The starting design was an antibody Fv that sat across helices and loops of a bacterial phosphoribosyl-ATP pyrophosphohydrolase, engaging it with both VH and VL. All structures and binding outcomes described here came from computation, and none was measured.

Target sequence: MKISISSEEFVNEFSELKRQLVEGYFSKDSEISRLNTLEDAGIDAKQLDVIKGVVDESLTDALYTILLGLEGSAAIGKHQICYKLQDELGTELTGEFEELAFEALQEKHT

Starting design: VH: QVQLQESGPGLVKPSETLSLTCTVSGFTDKFRLNHWVRQAPGKGLEWLGVINYTGSPVYNTPFTSRLTISVDTSKNQFSLKLSSVTAADTAVYYCARSRGGALLHWGQGTLVTVSS VL: EIVLTQSPDFQSVTPKEKVTITCRASQSVKNYLHWYQQKPDQSPKLLIKHASTLASGIPSRFSGSGSGTDFTLTINSLEAEDAATYYCQQKYGAIRTFGQGTKLEIK

A model of the two together, with the target as the first chain:
């Protein structure tokens, strides 16, 4: 059975991925936790807050740039071209990522 | 408040390069994109291009061979260079900053005249 | 390239009347259509984003409607200060384009 996704739902997957990674990195109970590594290096609570912010910003920058790049509004790496991206039903997903990603990944949404 | 200010020479000779800088101040949002728009006297708005925070530009199709937009994040500036200018490039040049797809903040504009 | 065609090019209007300006896109832009006002010797100002959402600080006499290819800007009780040129602009994909403009003058 073929599955459809809207452009908004697709972009929100990236926002959810960011949330999961940031939460996972900085939670004791997470399988991807980085807390032990950071605390063993002598990182205190204030420094931890700064690092968490940098990780969040890094993921935001990467995911926003990827979404812009999928519709030709940025280079993901060396090349900047317009890609075609379709769901299983053939619906073109690009065209509105700049606006959708701005809303989904911006600080005001989190 | 976000403020944009265009600067550069008001007079450029034909066949030379038009060069402008826009200084952006007062912003707190990190994903706003920076644009150049121009308006020939008595004419409508013409979108020239945009540059994102990574330095990746998009140019309007007629300008792809002549236009360069670049960013200097250390100075909160972005710039425009338009090569091989003619009288048809005489216009008021605006810098603008978008929120999403809409151009929310605009500079005051600067007239550039292409004349011998 | 997505071409935006505005109508009319020019309209002479009377205060307190209802004014309607149209913008037609050469292909669907969904609701990613924005409206700007430019008064003489001033920079453009965002009026409406996403076809129908008023920008901050814009009077409620301004409204927008439409989706796909056909869009309308409405001024429900024209004021003298609304004499200006109005532009539609789309951003669907990487390239932005503007309509040619609609100039409103007060009779």
């Amino acid at each position: 059975m073929k599955i459809s996704i809207s452009s908004e739902e697709f972009v929100n997957e990236f926002s959810e991925l960011k949330r999961q990674l940031v939460e996972g990195y900085f939670s004791k109970d997470s399988e991807i936790s980085r807390l032990n590594t950071l605390e063993d290096a002598g990182i205190d609570a204030k420094q931890l807050d700064v690092i968490k912010g940098v990780v969040d910003e890094s993921l935001t920058d990467a995911l926003y740039t990827i979404l812009l790049g999928l519709e030709g509004s940025a280079a993901i790496g060396k090349h900047q071209i317009c890609y075609k991206l379709q769901d299983e039903l053939g619906t073109e997903l690009t065209g509105e990522f700049e606006e959708l990603a701005f809303e989904a990944l911006q600080e005001k949404h989190t | 408040q976000v403020q944009l200010q265009e600067s550069g020479p008001g007079l450029v000779k034909p066949s030379e390069t038009l060069s402008l800088t826009c200084t952006v101040s007062g912003f707190t949002d990190k994903f706003r994109l920076n644009h150049w728009v121009r308006q020939a006297p008595g004419k409508g708005l013409e979108w020239l291009g945009v540059i994102n925070y990574t330095g990746s530009p998009v140019y309007n199709t007629p300008f792809t061979s002549r236009l360069t937009i670049s960013v200097d994040t250390s100075k909160n500036q972005f710039s425009l260079k338009l090569s091989s200018v003619t009288a048809a490039d005489t216009a008021v040049y605006y810098c603008a900053r978008s929120r999403g797809g809409a151009l929310l903040h605009w500079g005051q504009g600067t007239l550039v005249t292409v004349s011998s | 390239e997505i071409v935006l065609t505005q109508s009319p090019d020019f309209q002479s209007v009377t205060p307190k009347e209802k004014v309607t300006i149209t913008c037609r896109a050469s292909q669907s832009v969904k609701n990613y259509l924005h409206w700007y006002q430019q008064k003489p010797d001033q920079s453009p100002k965002l009026l409406i984003k996403h076809a129908s959402t008023l920008a901050s600080g814009i009077p409620s006499r301004f409204s927008g409607s439409g989706s796909g290819t056909d869009f309308t800007l409405t001024i429900n009780s024209l004021e003298a200060e609304d004499a200006a040129t109005y532009y539609c602009q789309q951003k669907y994909g990487a390239i932005r384009t503007f309509g040619q403009g609609t100039k409103l003058e007060i009779k």

Residues are numbered sequentially along each chain, not by an antibody convention. VH F31 lay against a helical surface formed by target T60, Y64, F102 and Q106, while VH Y53 met target D61, Y64 and T65. VL faced an acidic region, where its K30, K91 and R96 formed salt bridges among target E71, E96 and E98. Each step was made on, and compared with, the best variant so far, called the working design.

In step 1, what VL Y32F produced was unaltered predicted binding. The CDR-L1 tyrosine had rested against target E96 and hydrogen-bonded to it, whereas phenylalanine, lacking the hydroxyl, lay against target G95. The hydrogen bond thus seemed dispensable while a ring remained. The edit was not kept.

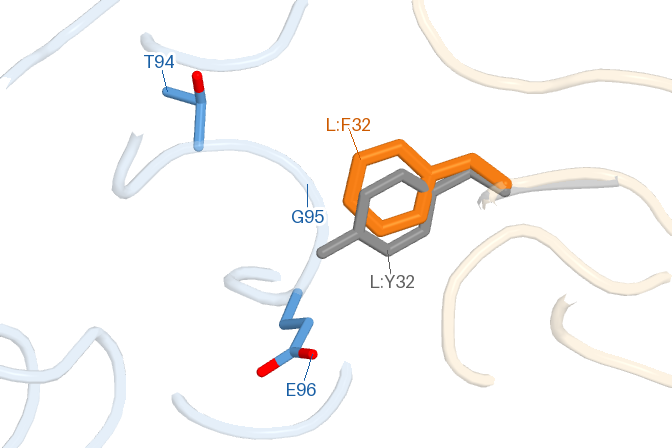
VL Y32F near target T94, G95 and E96, with the old binder overlaid on the new pose, the old side chain gray, the new one orange and target residues blue. Dashes in these pictures mark polar contacts in a single prediction; some don't hold up in repeat predictions, and the text doesn't count them.

When introduced in step 2, VL Y92I had no effect on modelled binding. The CDR-L3 tyrosine had leaned on target G95, but isoleucine only grazed G95 and E96. New contacts elsewhere, including a hydrogen bond from VH N52 to the backbone of target S73, may have compensated. Tyrosine was retained.

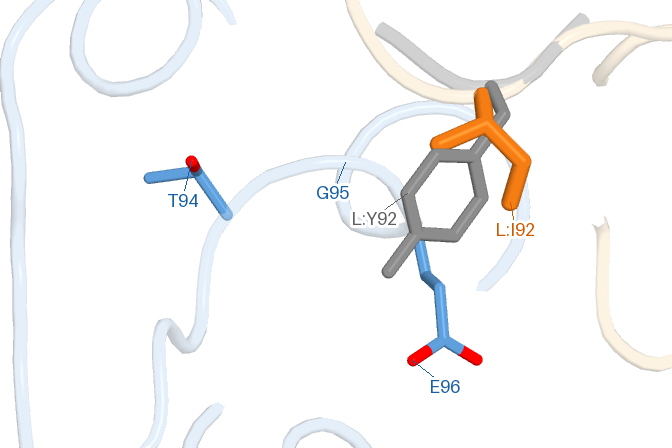
VL Y92I beside target T94, G95 and E96.

Variant VH L33P, in step 3, was predicted to be affinity-preserving. Leucine in CDR-H1 had rested against target E98, which proline scarcely reached, and VH F31 lost its contact with target T60. Neither contact appeared essential in this setting, and the working design stayed the same.

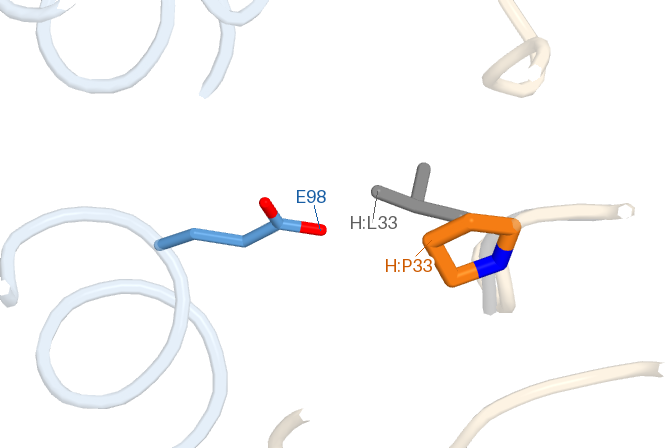
VH L33P beside target E98.

In step 4, VH F31T left computed binding essentially unchanged. Phenylalanine had spanned target T60, Y64, F102 and Q106, while the small, polar threonine reached only Q106, with which it formed a hydrogen bond. That bond and a new salt bridge between VH R99 and target E107 may have offset the lost surface. The edit was set aside.

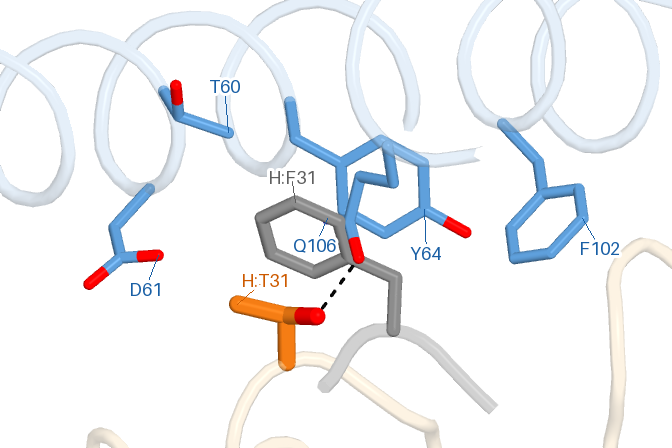
VH F31T among target T60, D61, Y64, F102 and Q106.

Introducing VH Y53F in step 5 made no appreciable difference to predicted binding. The CDR-H2 tyrosine had hydrogen-bonded to target T65 and the backbone of D61, and had touched D61 and Y64. Phenylalanine kept only the contact with D61, suggesting that the hydroxyl gave little net benefit. The starting design remained the working design.

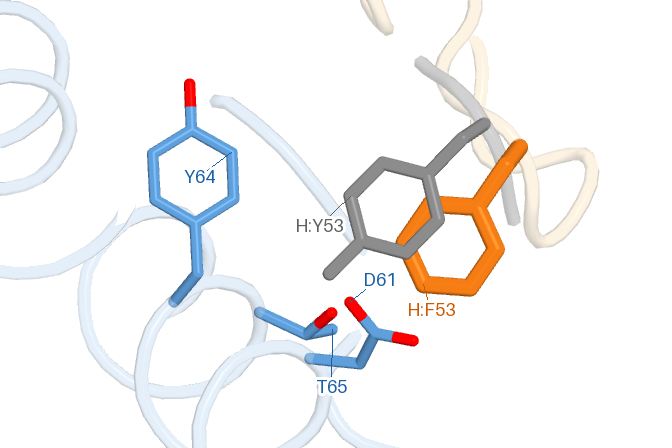
VH Y53F beside target D61, Y64 and T65.

Variant VL H50K, in step 6, was predicted to be affinity-enhancing. Histidine in CDR-L2 had lain against target E99 and hydrogen-bonded to it, whereas lysine formed a salt bridge with target E96. A flexible, reliably positive side chain probably suited this acidic region better than a mostly neutral ring. The edit entered the working design.

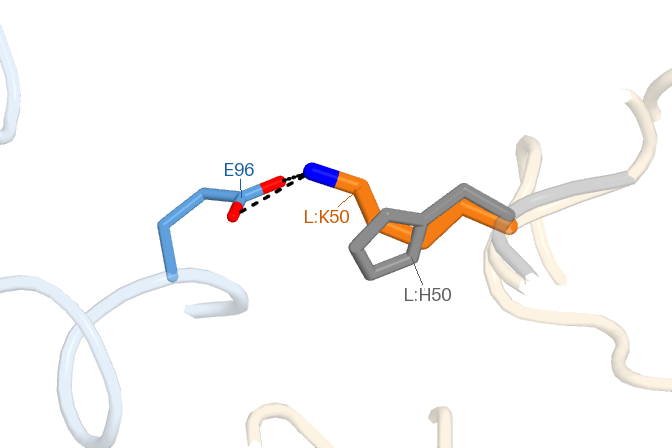
VL H50K beside target E96, with the old binder overlaid on the new pose.

What VH P57A/R99E produced in step 7 was tighter predicted binding. VH position 57 stayed peripheral, with proline skimming target A75 and alanine skimming A75 and Q80. In CDR-H3, the arginine had by then formed a salt bridge with target E99, but the replacing glutamate only brushed target E98. VL Y92 gained contact with target E92. These contacts did not explain why giving up a salt bridge was favorable, and neither edit was tested alone. Both were carried forward.

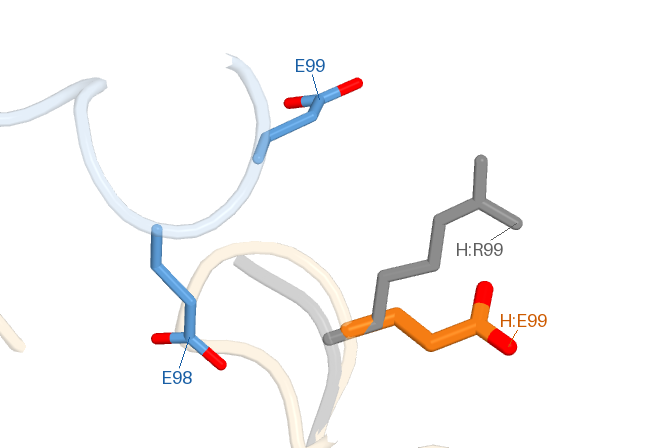
VH R99E beside target E98 and E99.

When introduced in step 8, VH G100A had no effect on computed binding. The CDR-H3 glycine had made only glancing contact with target E98 and E99, and alanine settled against the latter. A methyl group beside a charged side chain presumably offered little, and the edit was not adopted.

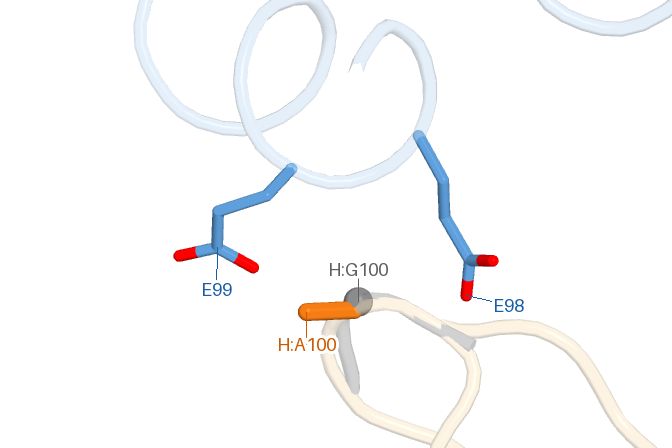
VH G100A beside target E98 and E99.

Variant VH D29W/VL Y92L, in step 9, was predicted to be affinity-lowering. VH D29 had touched target F102, but tryptophan found no stable partner. VL Y92 had contacted target K84 and hydrogen-bonded to target E92, whereas leucine lay against target G95 and E96. The pose shifted, bringing VH K30 into a salt bridge with target E57 but breaking the hydrogen bonds from VH F31 to target Y64 and from VH N52 to target T65. The decline could not be assigned to either edit alone, and both were dropped.

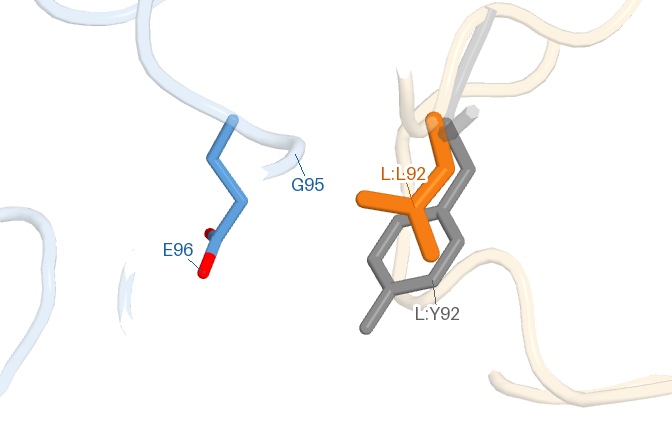
VL Y92L beside target G95 and E96, with the old binder overlaid on the new pose.

In step 10, VH R32H produced weaker modelled binding. Both side chains lay against target F102, so the direct contact did not account for the result. Despite some gains elsewhere, VH D29 lost contact with target F102, VH T54 lost its hydrogen bond to target T65, and VL Y32 left target G95. Arginine may have helped to seat the loops, and it was retained.

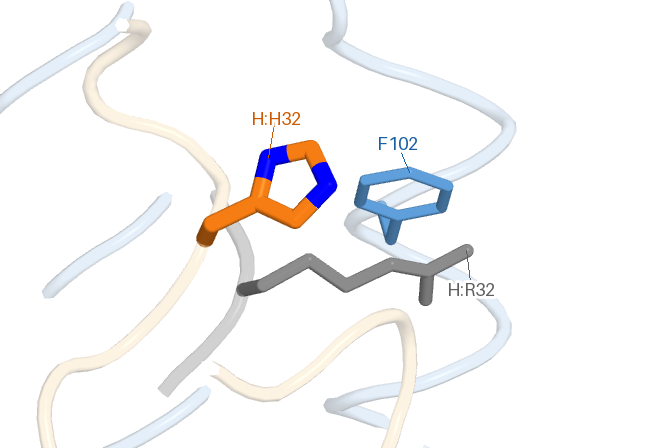
VH R32H beside target F102.

Introducing VL K30H in step 11 left predicted binding about the same. In this working design the CDR-L1 lysine only grazed target E92 and T94, and histidine likewise grazed E92. There was apparently little to lose or gain, and the edit was not kept.

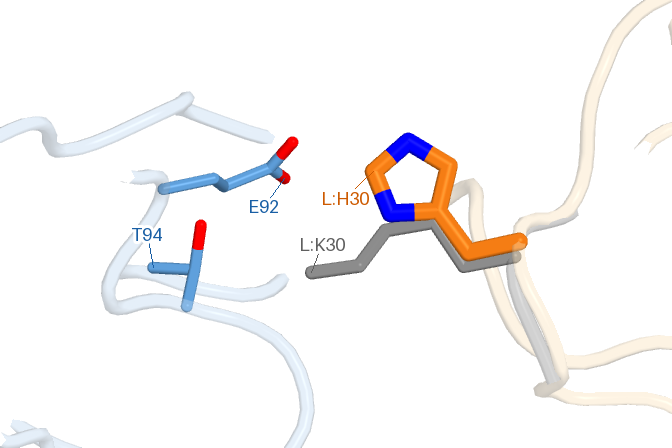
VL K30H near target E92 and T94.

Variant VH N52I, in step 12, was computed to be affinity-enhancing. The CDR-H2 asparagine had hydrogen-bonded to target T65, while isoleucine fitted against target Y64, T65 and A74, between a helix and a loop. Burying nonpolar surface there probably outweighed the loss of that bond and of a contact between VL Y92 and target E92. The edit joined the working design.

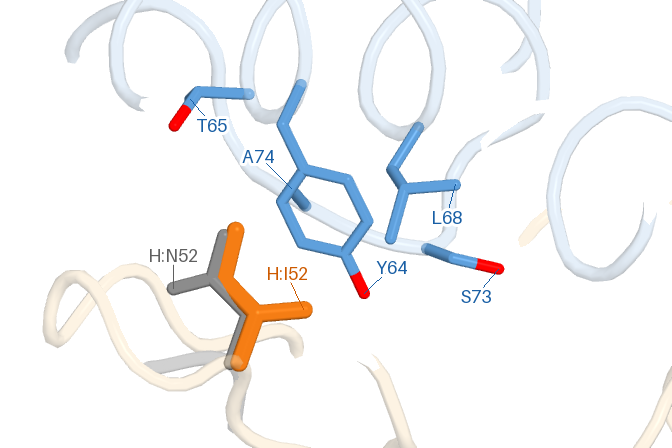
VH N52I among target Y64, T65, L68, S73 and A74.

What VH K30G produced in step 13 was unaltered predicted binding. Neither residue held a persistent contact with the target. Nearby, VH I52 gained target L68 and VH Y53 gained target Q106, while VH F31 drew away from target T60, Y64 and L105. These changes may have cancelled out, and lysine stayed.

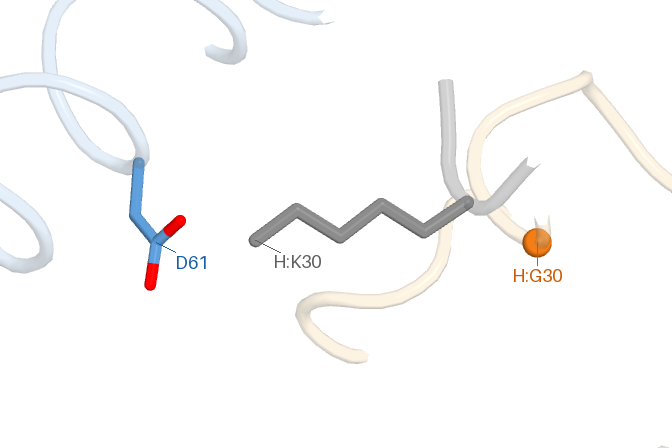
VH K30G shown with target D61.

When introduced in step 14, VL A94N had no effect on modelled binding. Asparagine preserved the CDR-L3 alanine's contact with target G72 and also reached target C82. The site seemed to have room for a larger, polar residue without rewarding it, and the working design was unchanged.

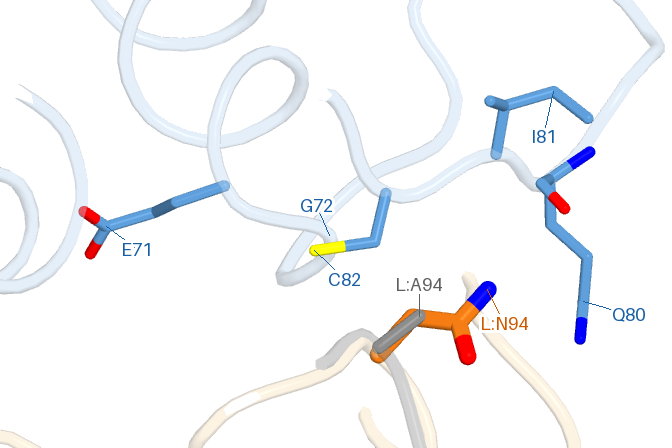
VL A94N among target E71, G72, Q80, I81 and C82.

Variant VL Y32P, in step 15, was predicted to be strongly affinity-lowering. Tyrosine had covered target G95 and E96 and hydrogen-bonded to E96, whereas proline touched target E96 and E99 without that bond. The salt bridges from VL K50 to target E96 and from VH R32 to target E99 disappeared, as did the contact of VL Y92 with target K84. Because phenylalanine had been tolerated in the starting design, loss of the aromatic ring or proline's backbone constraint seemed a likelier cause than loss of the hydroxyl. The edit was discarded.

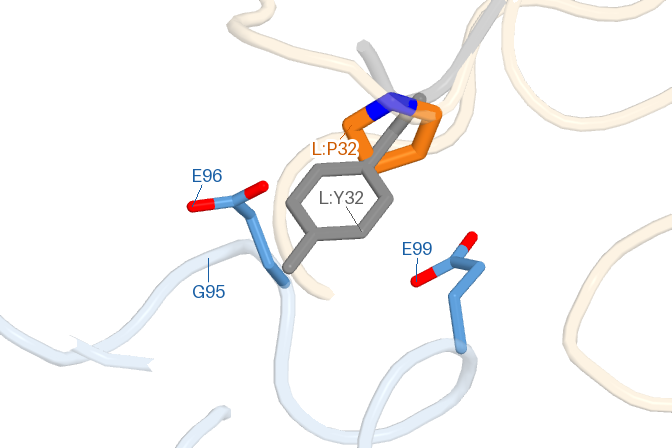
VL Y32P beside target G95, E96 and E99, with the old binder overlaid on the new pose.

In step 16, VH F31M produced tighter predicted binding. Methionine gave up phenylalanine's contacts with target T60 and F102 but kept those with Y64, L105 and Q106. Its backbone retained a hydrogen bond to target Y64 and added one to Q106. Its flexibility may have let the backbone settle while preserving nonpolar contact that threonine had not supplied earlier. The edit was kept.

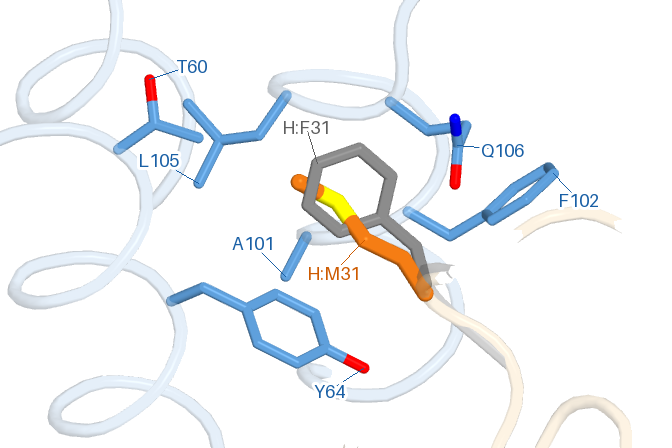
VH F31M among target T60, Y64, A101, F102, L105 and Q106.

The best design overall combined VH F31M/N52I/P57A/R99E with VL H50K. Its predicted binding was far better than that of the starting design, and its interface was modelled with confidence.

Final design: VH: QVQLQESGPGLVKPSETLSLTCTVSGFTDKMRLNHWVRQAPGKGLEWLGVIIYTGSAVYNTPFTSRLTISVDTSKNQFSLKLSSVTAADTAVYYCARSEGGALLHWGQGTLVTVSS VL: EIVLTQSPDFQSVTPKEKVTITCRASQSVKNYLHWYQQKPDQSPKLLIKKASTLASGIPSRFSGSGSGTDFTLTINSLEAEDAATYYCQQKYGAIRTFGQGTKLEIK

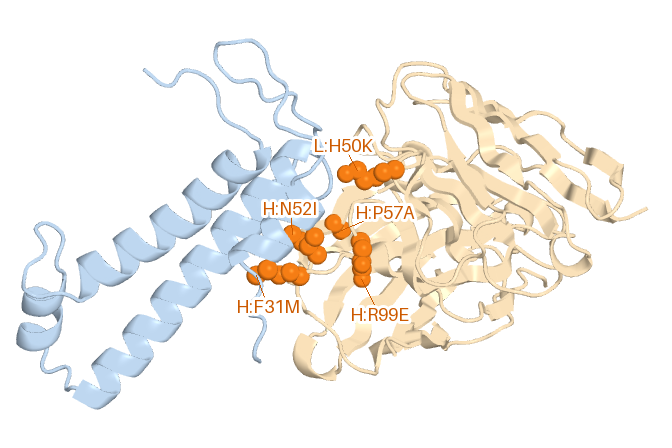
The whole final complex, with the target pale blue, the binder pale orange and side chains that differ from the start as orange spheres.

Taken together, the predictions favored nonpolar side chains against the target's helices and positive charge toward its acidic stretch. On the helical side, this meant a flexible methionine at VH 31 against target Y64, L105 and Q106, and a branched isoleucine at VH 52 against target Y64, T65 and A74. On the acidic side, it meant lysine at VL 50 paired with target E96, an aromatic ring at VL 32 over target G95 and E96, and arginine at VH 32 reaching target E99 and F102. Positive charge was not required everywhere, since glutamate at VH 99 was favored together with alanine at VH 57.

The predictions argued against proline at VL 32, histidine at VH 32, and the pairing of tryptophan at VH 29 with leucine at VL 92. They were indifferent to the edits tried at VH 30, 33, 53 and 100 and at VL 30 and 94, where contacts gained or lost were a poor guide to the outcome.